# Substitutions in a minibinder against glutathione peroxidase

A tryptophan in a surface loop was the most distinctive residue of the site examined on this glutathione peroxidase from the FCB group of bacteria. All structures and outcomes described here were computed, and none was measured in an experiment.

Target sequence: MKQSIFIAAAFLLLSMVAAKKTSFYDFKMKTLEGKDFDFNSLKGKKVLLVNVASQCGYTPQYEELQKLSEQYKDKLVVIGFPSNSFFQEQKNSEEIATFCKKNYGVTFTMMEKIDVKGNGQHPLYKWLSTKDMNGWNDKSPAWNFNKYLVNEKGELIKYYGSGTKPLSKEITDQI

Starting binder sequence: MTEKERKLLTELSFIIKDIQVYLLKKEEYKNAPEDEKEDIKEDLKEQYKDIKDMIEEFLKKVQ

Folding the sequences together gives this model.
Amino acid sequence: MKQSIFIAAAFLLLSMVAAKKTSFYDFKMKTLEGKDFDFNSLKGKKVLLVNVASQCGYTPQYEELQKLSEQYKDKLVVIGFPSNSFFQEQKNSEEIATFCKKNYGVTFTMMEKIDVKGNGQHPLYKWLSTKDMNGWNDKSPAWNFNKYLVNEKGELIKYYGSGTKPLSKEITDQI
Amino acid sequence: MTEKERKLLTELSFIIKDIQVYLLKKEEYKNAPEDEKEDIKEDLKEQYKDIKDMIEEFLKKVQ
Repeated sequence: MKQSIFIAAAFLLLSMVAAKKTSFYDFKMKTLEGKDFDFNSLKGKKVLLVNVASQCGYTPQYEELQKLSEQYKDKLVVIGFPSNSFFQEQKNSEEIATFCKKNYGVTFTMMEKIDVKGNGQHPLYKWLSTKDMNGWNDKSPAWNFNKYLVNEKGELIKYYGSGTKPLSKEITDQI
Repeated sequence: MTEKERKLLTELSFIIKDIQVYLLKKEEYKNAPEDEKEDIKEDLKEQYKDIKDMIEEFLKKVQ
């Protein structure tokens, strides 16, 4: 009788643990250069996540993204995610890295190329675009240069469309 | 040709790619399941506005 109660309680506890939601800080990726990056290192800073491409009318936003990263380096980490989900990115990671550095002087973190929408969507972008995972947002990237802002506690707080410039008040007021 | 003119031609080529991507998304809309159509329609509306704004800014540069 007591043993059956303990077994049932343990099963309930195990079920509750198994249902625990993924935290923003649980993600791990490789950078564009192939280095390991642990999102746990982002604790205590705001993070602006931007899906990017080299062959888009908004590709010049790299300039403002770089300036934003430099200006708010004590409070904000800018992270770019190269993606061919909208058919406007290069295939080769070395070409992407060279392009960003040569043309826009990018020094903020660039991750490996990923899919940001559709069935092959990377788990991070699944998290960013699934209300039940992040608390409120179901908006996937509509196009290149969509932006997501995560606060110092790993909570998604803002989504911005492609047309919202990195140095706009809409973004800088939230940093 | 000047460096400024070369950069404008490159920018134009990227705006043309933006329009091509927009047209592909319109085709996606036509063939999408009904429960996805409203989301794609919102995306199309945003993308159209963005492209229109880019073209307007581009034309100011070439004046």

The tryptophan, target W143, lay between the two helices of the 63-residue binder. On the first helix, binder F14 and K17 rested against target Q55, and binder V21 against target F86 and Q88. Binder D18 touched target C56 and W143 and hydrogen-bonded to Q88 and the G57 backbone. On the second helix, binder Q47, D50 and M54 met target W143, while binder D43 and E46 formed salt bridges with target K139. Each variant was made from, and compared with, the best design so far.

## F14L, K25Y and P33K

This variant was predicted to improve binding and became the best design so far. Binder K25 had placed a positive charge near target K117, whereas Y25 lay against target F86, plausibly exchanging repulsion for an aromatic contact. Binder L14 still touched target Q55 and C56, and loop position 33 stayed clear of the target. Binder Q47 and D50 gained hydrogen bonds to the target's A142 backbone and W143, respectively. No single substitution could be credited.

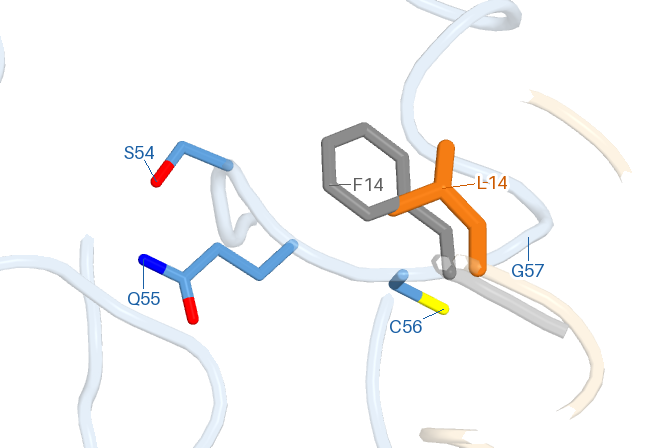
F14L beside target S54, Q55, C56 and G57, with the old side chain gray, the new one orange and target residues blue. Each close-up shows one of several predicted models, with close polar atoms joined by dashes; some don't hold up in repeat predictions, and the text doesn't count them.

## E36D

Predicted affinity was essentially unchanged by E36D, which was not kept. Neither acid at this second-helix position made lasting contact with the target.

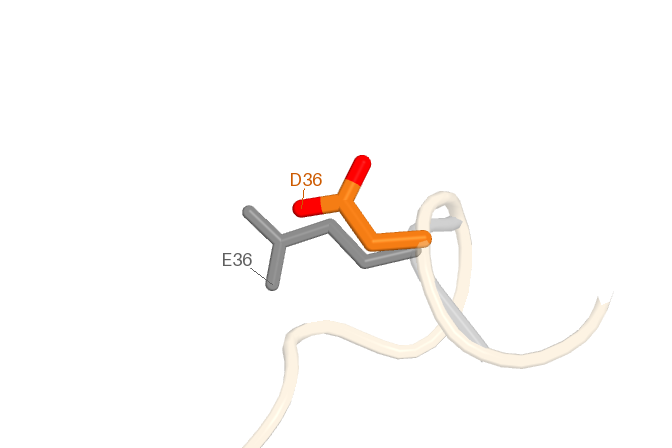
E36D, with no target residue near enough to draw.

## D18H, Y25L and E46W

Together, these substitutions were predicted to impair binding severely, and the variant was discarded. It could not be placed reliably on the target, so its contacts were unknown. It had given up the hydrogen-bonding carboxylate of binder D18 and the ring facing target F86, and had added bulk beside target A142. Any of these could have contributed.

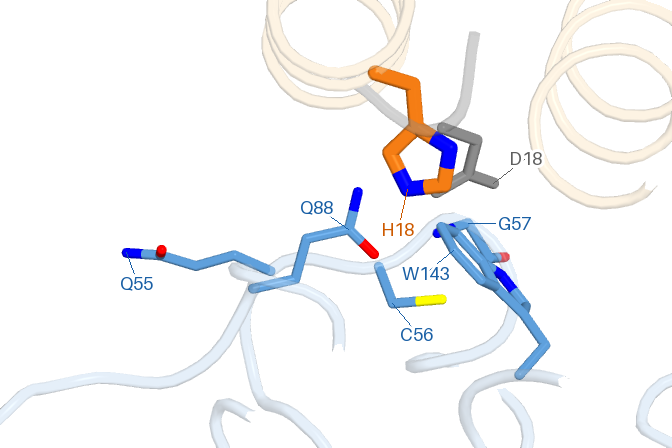
D18H with target Q55, C56, G57, Q88 and W143.

## K17R, Y25E, E42D and D43F

This combination was expected to be a much weaker binder and was dropped. Binder D43 had paired with target K117 and K139; F43 touched target F86, A142 and W143 but could not complement a charge. Binder E25 only grazed target F87, and D42 lost a marginal contact with target K139. A new hydrogen bond from binder R17 to the target's F87 backbone apparently did not compensate.

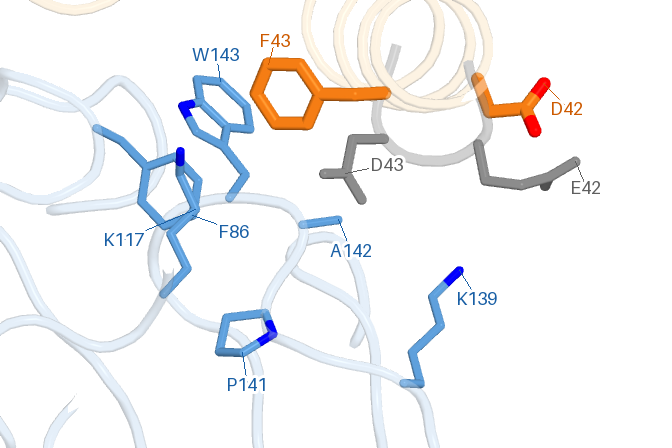
D43F and E42D with target F86, K117, K139, P141, A142 and W143.

## D50G

D50G left predicted binding about the same and was not adopted. Binder D50 had hydrogen-bonded to target Y58 and W143, which glycine scarcely reached. Elsewhere, binder D43 lost its salt bridge to target K139, but binder D39 paired with target K117 and binder E46 gained hydrogen bonds. Either the bonds from D50 were worth little or the new contacts offset their loss.

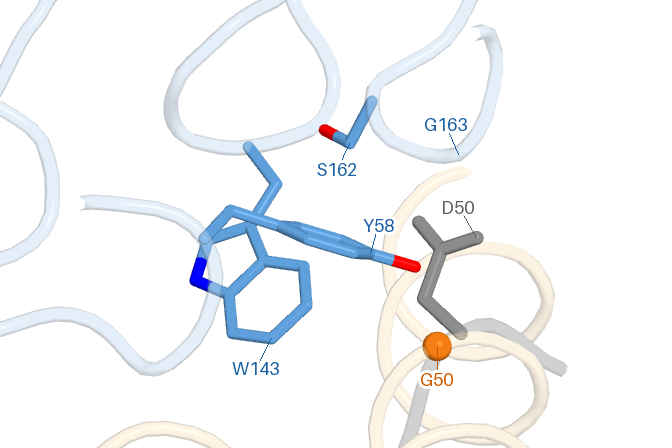
D50G with target Y58, W143, S162 and G163.

## L14K, E42I and D50E

Predicted affinity was far lower with these substitutions, and they were rejected. No trustworthy complex was obtained. Binder K14 put a charge where leucine had covered target Q55 and C56, and E50 lengthened the acid beside target Y58 and W143. Both were plausible liabilities, though neither was separated from the more peripheral E42I.

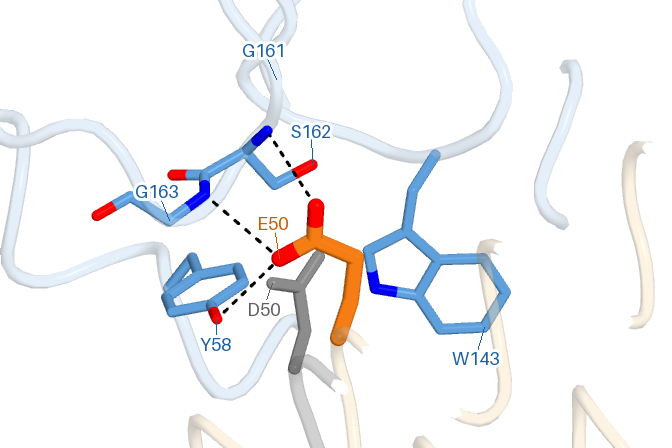
D50E with target Y58, W143, G161, S162 and G163.

## D50Y

D50Y was predicted to diminish binding and was not retained. The tyrosine lost the aspartate's hydrogen bonds to target Y58 and W143, but reached target S162 and G163 and bonded to the S162 backbone. The contacts alone did not explain the decline. Because glycine had been tolerated, excess bulk seemed a likelier cause than the missing bonds.

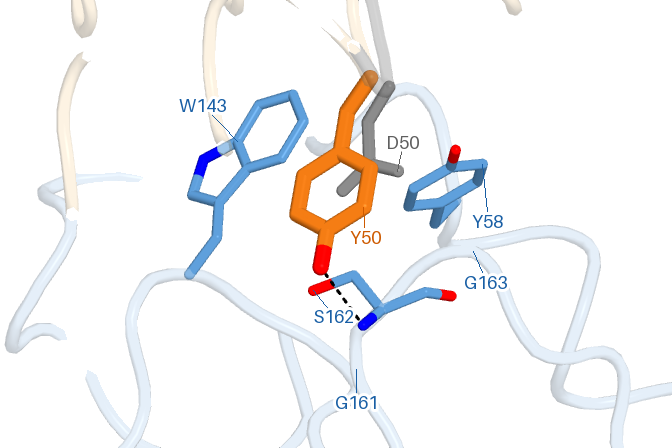
D50Y with target Y58, W143, G161, S162 and G163.

## V21A

V21A was expected to enhance affinity, and the variant became the best design so far. Alanine touched target Q88, as valine had. Along the same helix, binder L14 now reached target P60, the binder K17 backbone bonded to target Q88, and binder Y25 added target F87. The smaller, helix-favoring residue may have let the first helix settle closer. The predicted gain came even though binder D50 lost its hydrogen bonds and binder D43 its salt bridge to target K139.

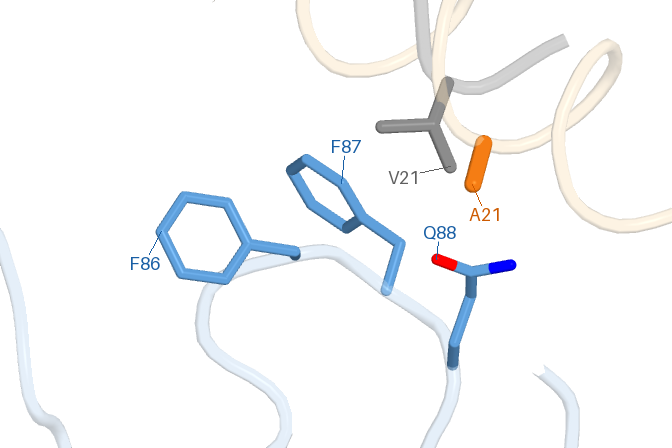
V21A with target F86, F87 and Q88.

## K17S, A21I, L24I and D43V

These substitutions were predicted to impair binding greatly and were set aside. Binder S17 hydrogen-bonded to target Q88 and the Q55 backbone, and I21 reached target W143. However, binder I24 lost target F87, and the salt bridges from binder positions 39 and 43 to target K117 both disappeared. Renewed bulk at position 21 may also have held the helix away.

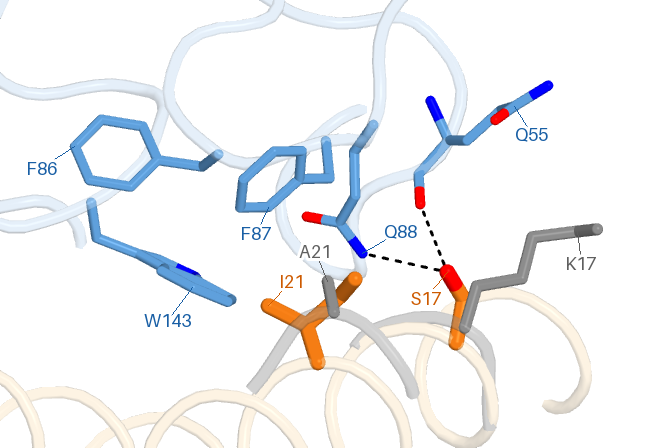
A21I and K17S with target Q55, F86, F87, Q88 and W143.

## D43Y

D43Y alone was expected to reduce affinity sharply, so the aspartate stayed. Tyrosine lay against target K117 and A142, and binder Y25 gained a hydrogen bond to that lysine, but the salt bridges from binder D43 and D39 were lost. Together with the phenylalanine and valine variants, this suggested that target K117 needed a negatively charged partner.

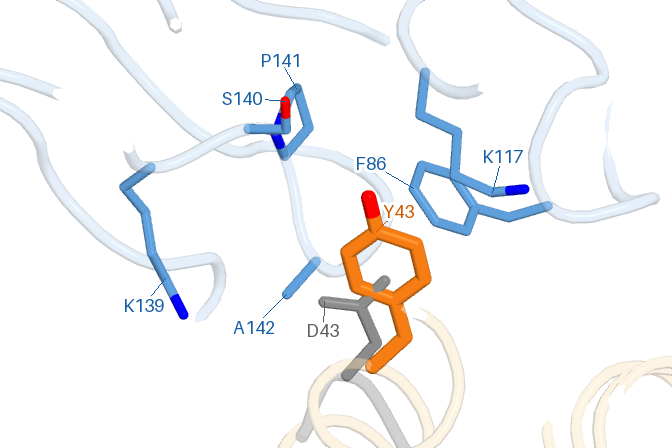
D43Y with target F86, K117, K139, S140, P141 and A142.

## L12G

L12G made no appreciable difference to predicted affinity and was not carried forward. Binder position 12 was off the interface in both designs, although nearby binder L14 lost touch with target P60.

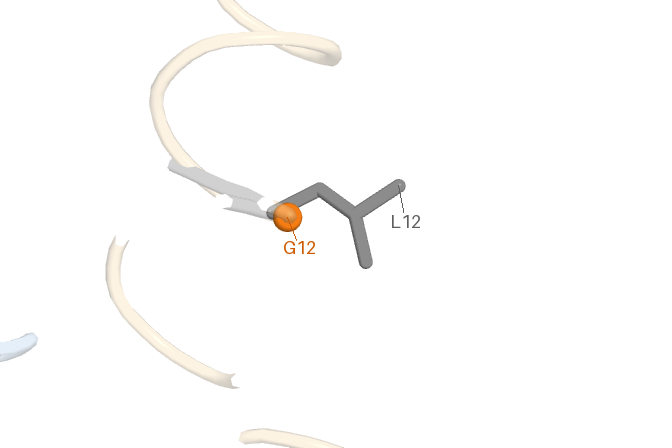
L12G, with no target residue within drawing distance.

## E11D, Q20E, E28V and M54L

This set was predicted to boost binding and was adopted as the best design so far. Binder L54 kept the methionine's contacts with target G57, Y58 and W143, and binder V28 kept the contact with target F87. Binder positions 11 and 20 remained outside the interface. The unchanged contacts did not account for the gain. A less flexible leucine and a nonpolar valine may have suited these aromatic surfaces, but neither was tested alone.

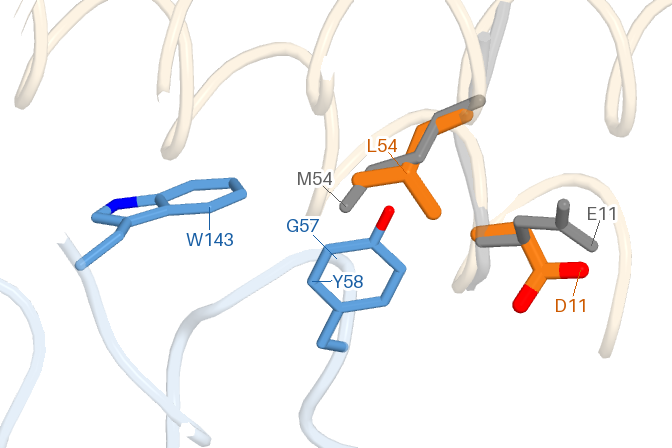
M54L and E11D with target G57, Y58 and W143.

## D35S, E36D and D50A

The variant was expected to bind about as well as the best design so far and did not replace it. Binder positions 35 and 36 stayed away from the target. Binder A50 preserved the contacts with target Y58 and W143, again suggesting that a small residue sufficed there.

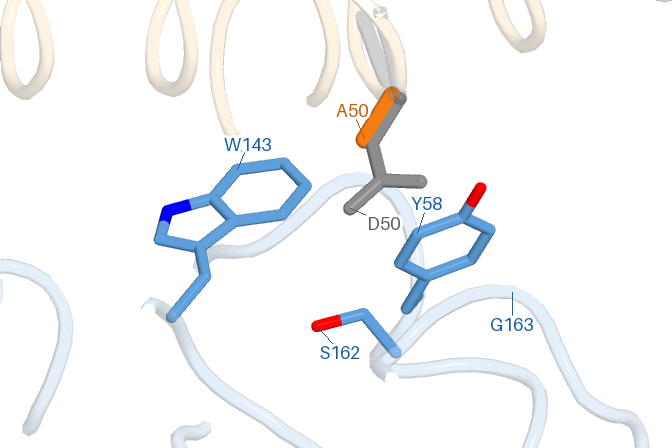
D50A with target Y58, W143, S162 and G163.

## K49E

Predicted binding held steady with K49E, which was not taken up. The charge reversal fell at a second-helix position where neither residue engaged the target.

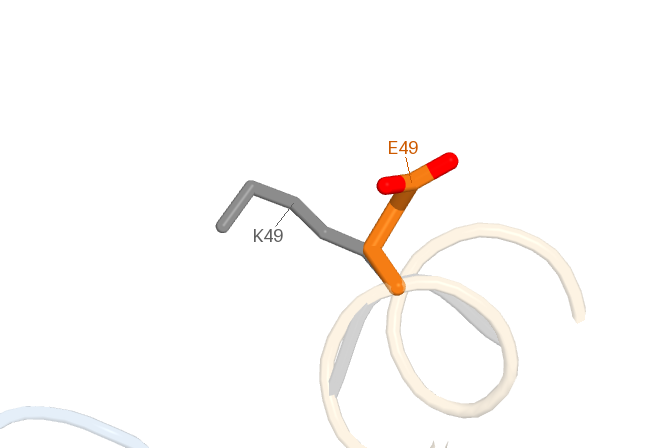
K49E, with no target residue close enough to show.

## K17E, A21E, E46D and D50E

A far weaker binder was expected from this combination, and it was abandoned. Its placement on the target was too uncertain to interpret. Binder E21 brought size and charge to the spot beside target Q88 where alanine had been favored, and the shorter D46 may have fallen short of target K139. The contributions of these changes, K17E and D50E could not be separated.

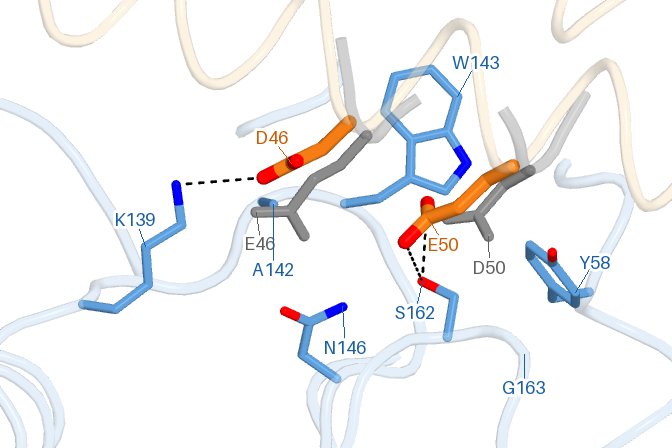
D50E and E46D with target Y58, K139, A142, W143, N146, S162 and G163.

## L24W, D39S, D50K and L54T

Predicted affinity was much lower for this variant, which was discarded. Binder W24 still touched target F87, but S39 lost the salt bridge to target K117. Binder positions 50, 51 and 54 all lost contact with target W143, and T54 only brushed target Y58. Although binder A21 now reached the tryptophan, its reduced cover and the missing salt bridge were likely costs.

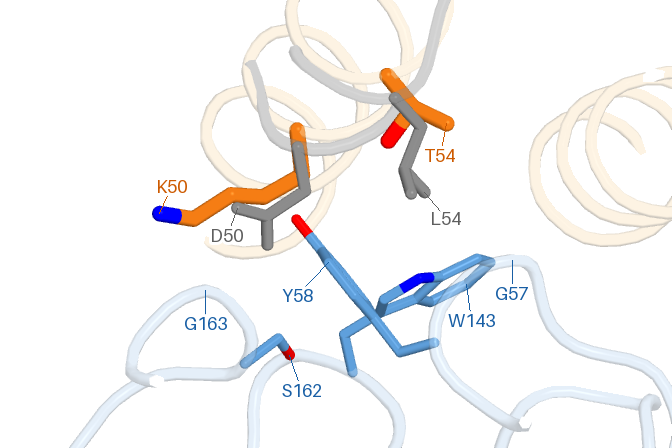
D50K and L54T with target G57, Y58, W143, S162 and G163.

## K17Y, D43Q and D50Y

These substitutions were predicted to diminish binding markedly and were not kept. Binder Y17 preserved the lysine's contacts, but neutral Q43 lost the salt bridge to target K117. Binder Y50 left target W143 and met G57 while still touching Y58. Binder D18 also lost contact with target C56 and W143, and binder E46 its pairing with target K139. The result agreed with the single substitutions D43Y and D50Y.

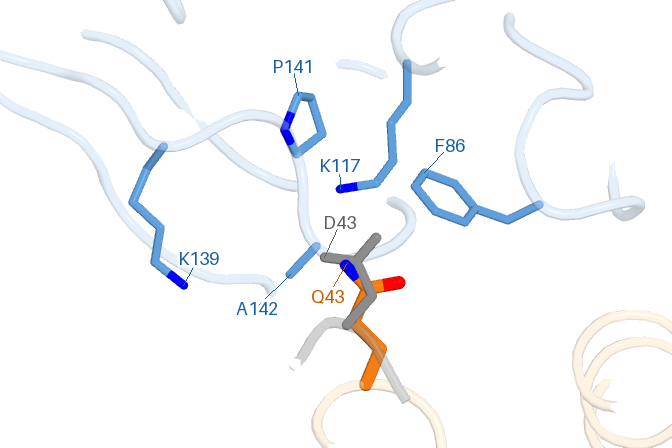
D43Q with target F86, K117, K139, P141 and A142.

## The resulting design

The best design overall carried E11D, F14L, Q20E, V21A, K25Y, E28V, P33K and M54L. It was expected to be a much stronger binder than the starting design, and its interface was modelled with confidence.

Final binder sequence: MTEKERKLLTDLSLIIKDIEAYLLYKEVYKNAKEDEKEDIKEDLKEQYKDIKDLIEEFLKKVQ

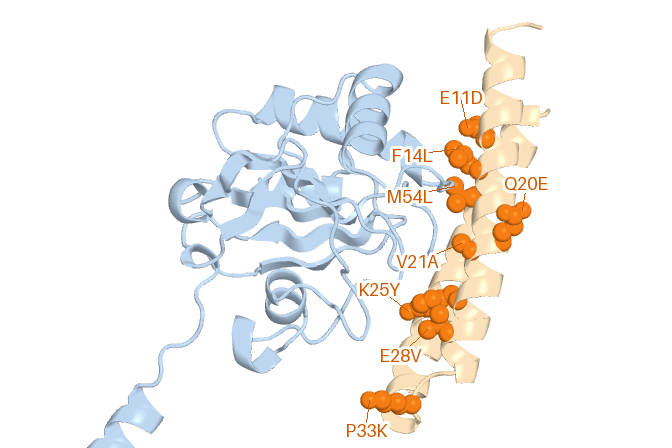
The final complex, with the target pale blue, the binder pale orange and side chains that differ from the start as orange spheres.

## What the predictions favored

The predictions favored close cover of target W143 by binder D18, Q47, I51 and L54, with D18 also hydrogen-bonding to target Q88 and the G57 backbone. Nonpolar or aromatic side chains suited binder position 14, over target Q55, C56 and P60, and positions 24, 25 and 28, against the target's F86 and F87 patch. Binder D39 and D43 supplied acids for target K117, and binder E46 one for target K139. Most of these preferences rested on contacts and combined substitutions.

Single substitutions gave firmer guidance. Alanine was preferred to valine at binder position 21, and position 50 accepted aspartate or glycine but disfavored tyrosine. Tyrosine was also strongly disfavored at position 43, and every variant lacking that aspartate had far lower predicted affinity. Changes away from the interface, at binder positions 12, 36 and 49, mattered little. Overall, the predictions favored keeping the acids opposite the target's lysines and avoiding bulk at binder positions 21 and 50.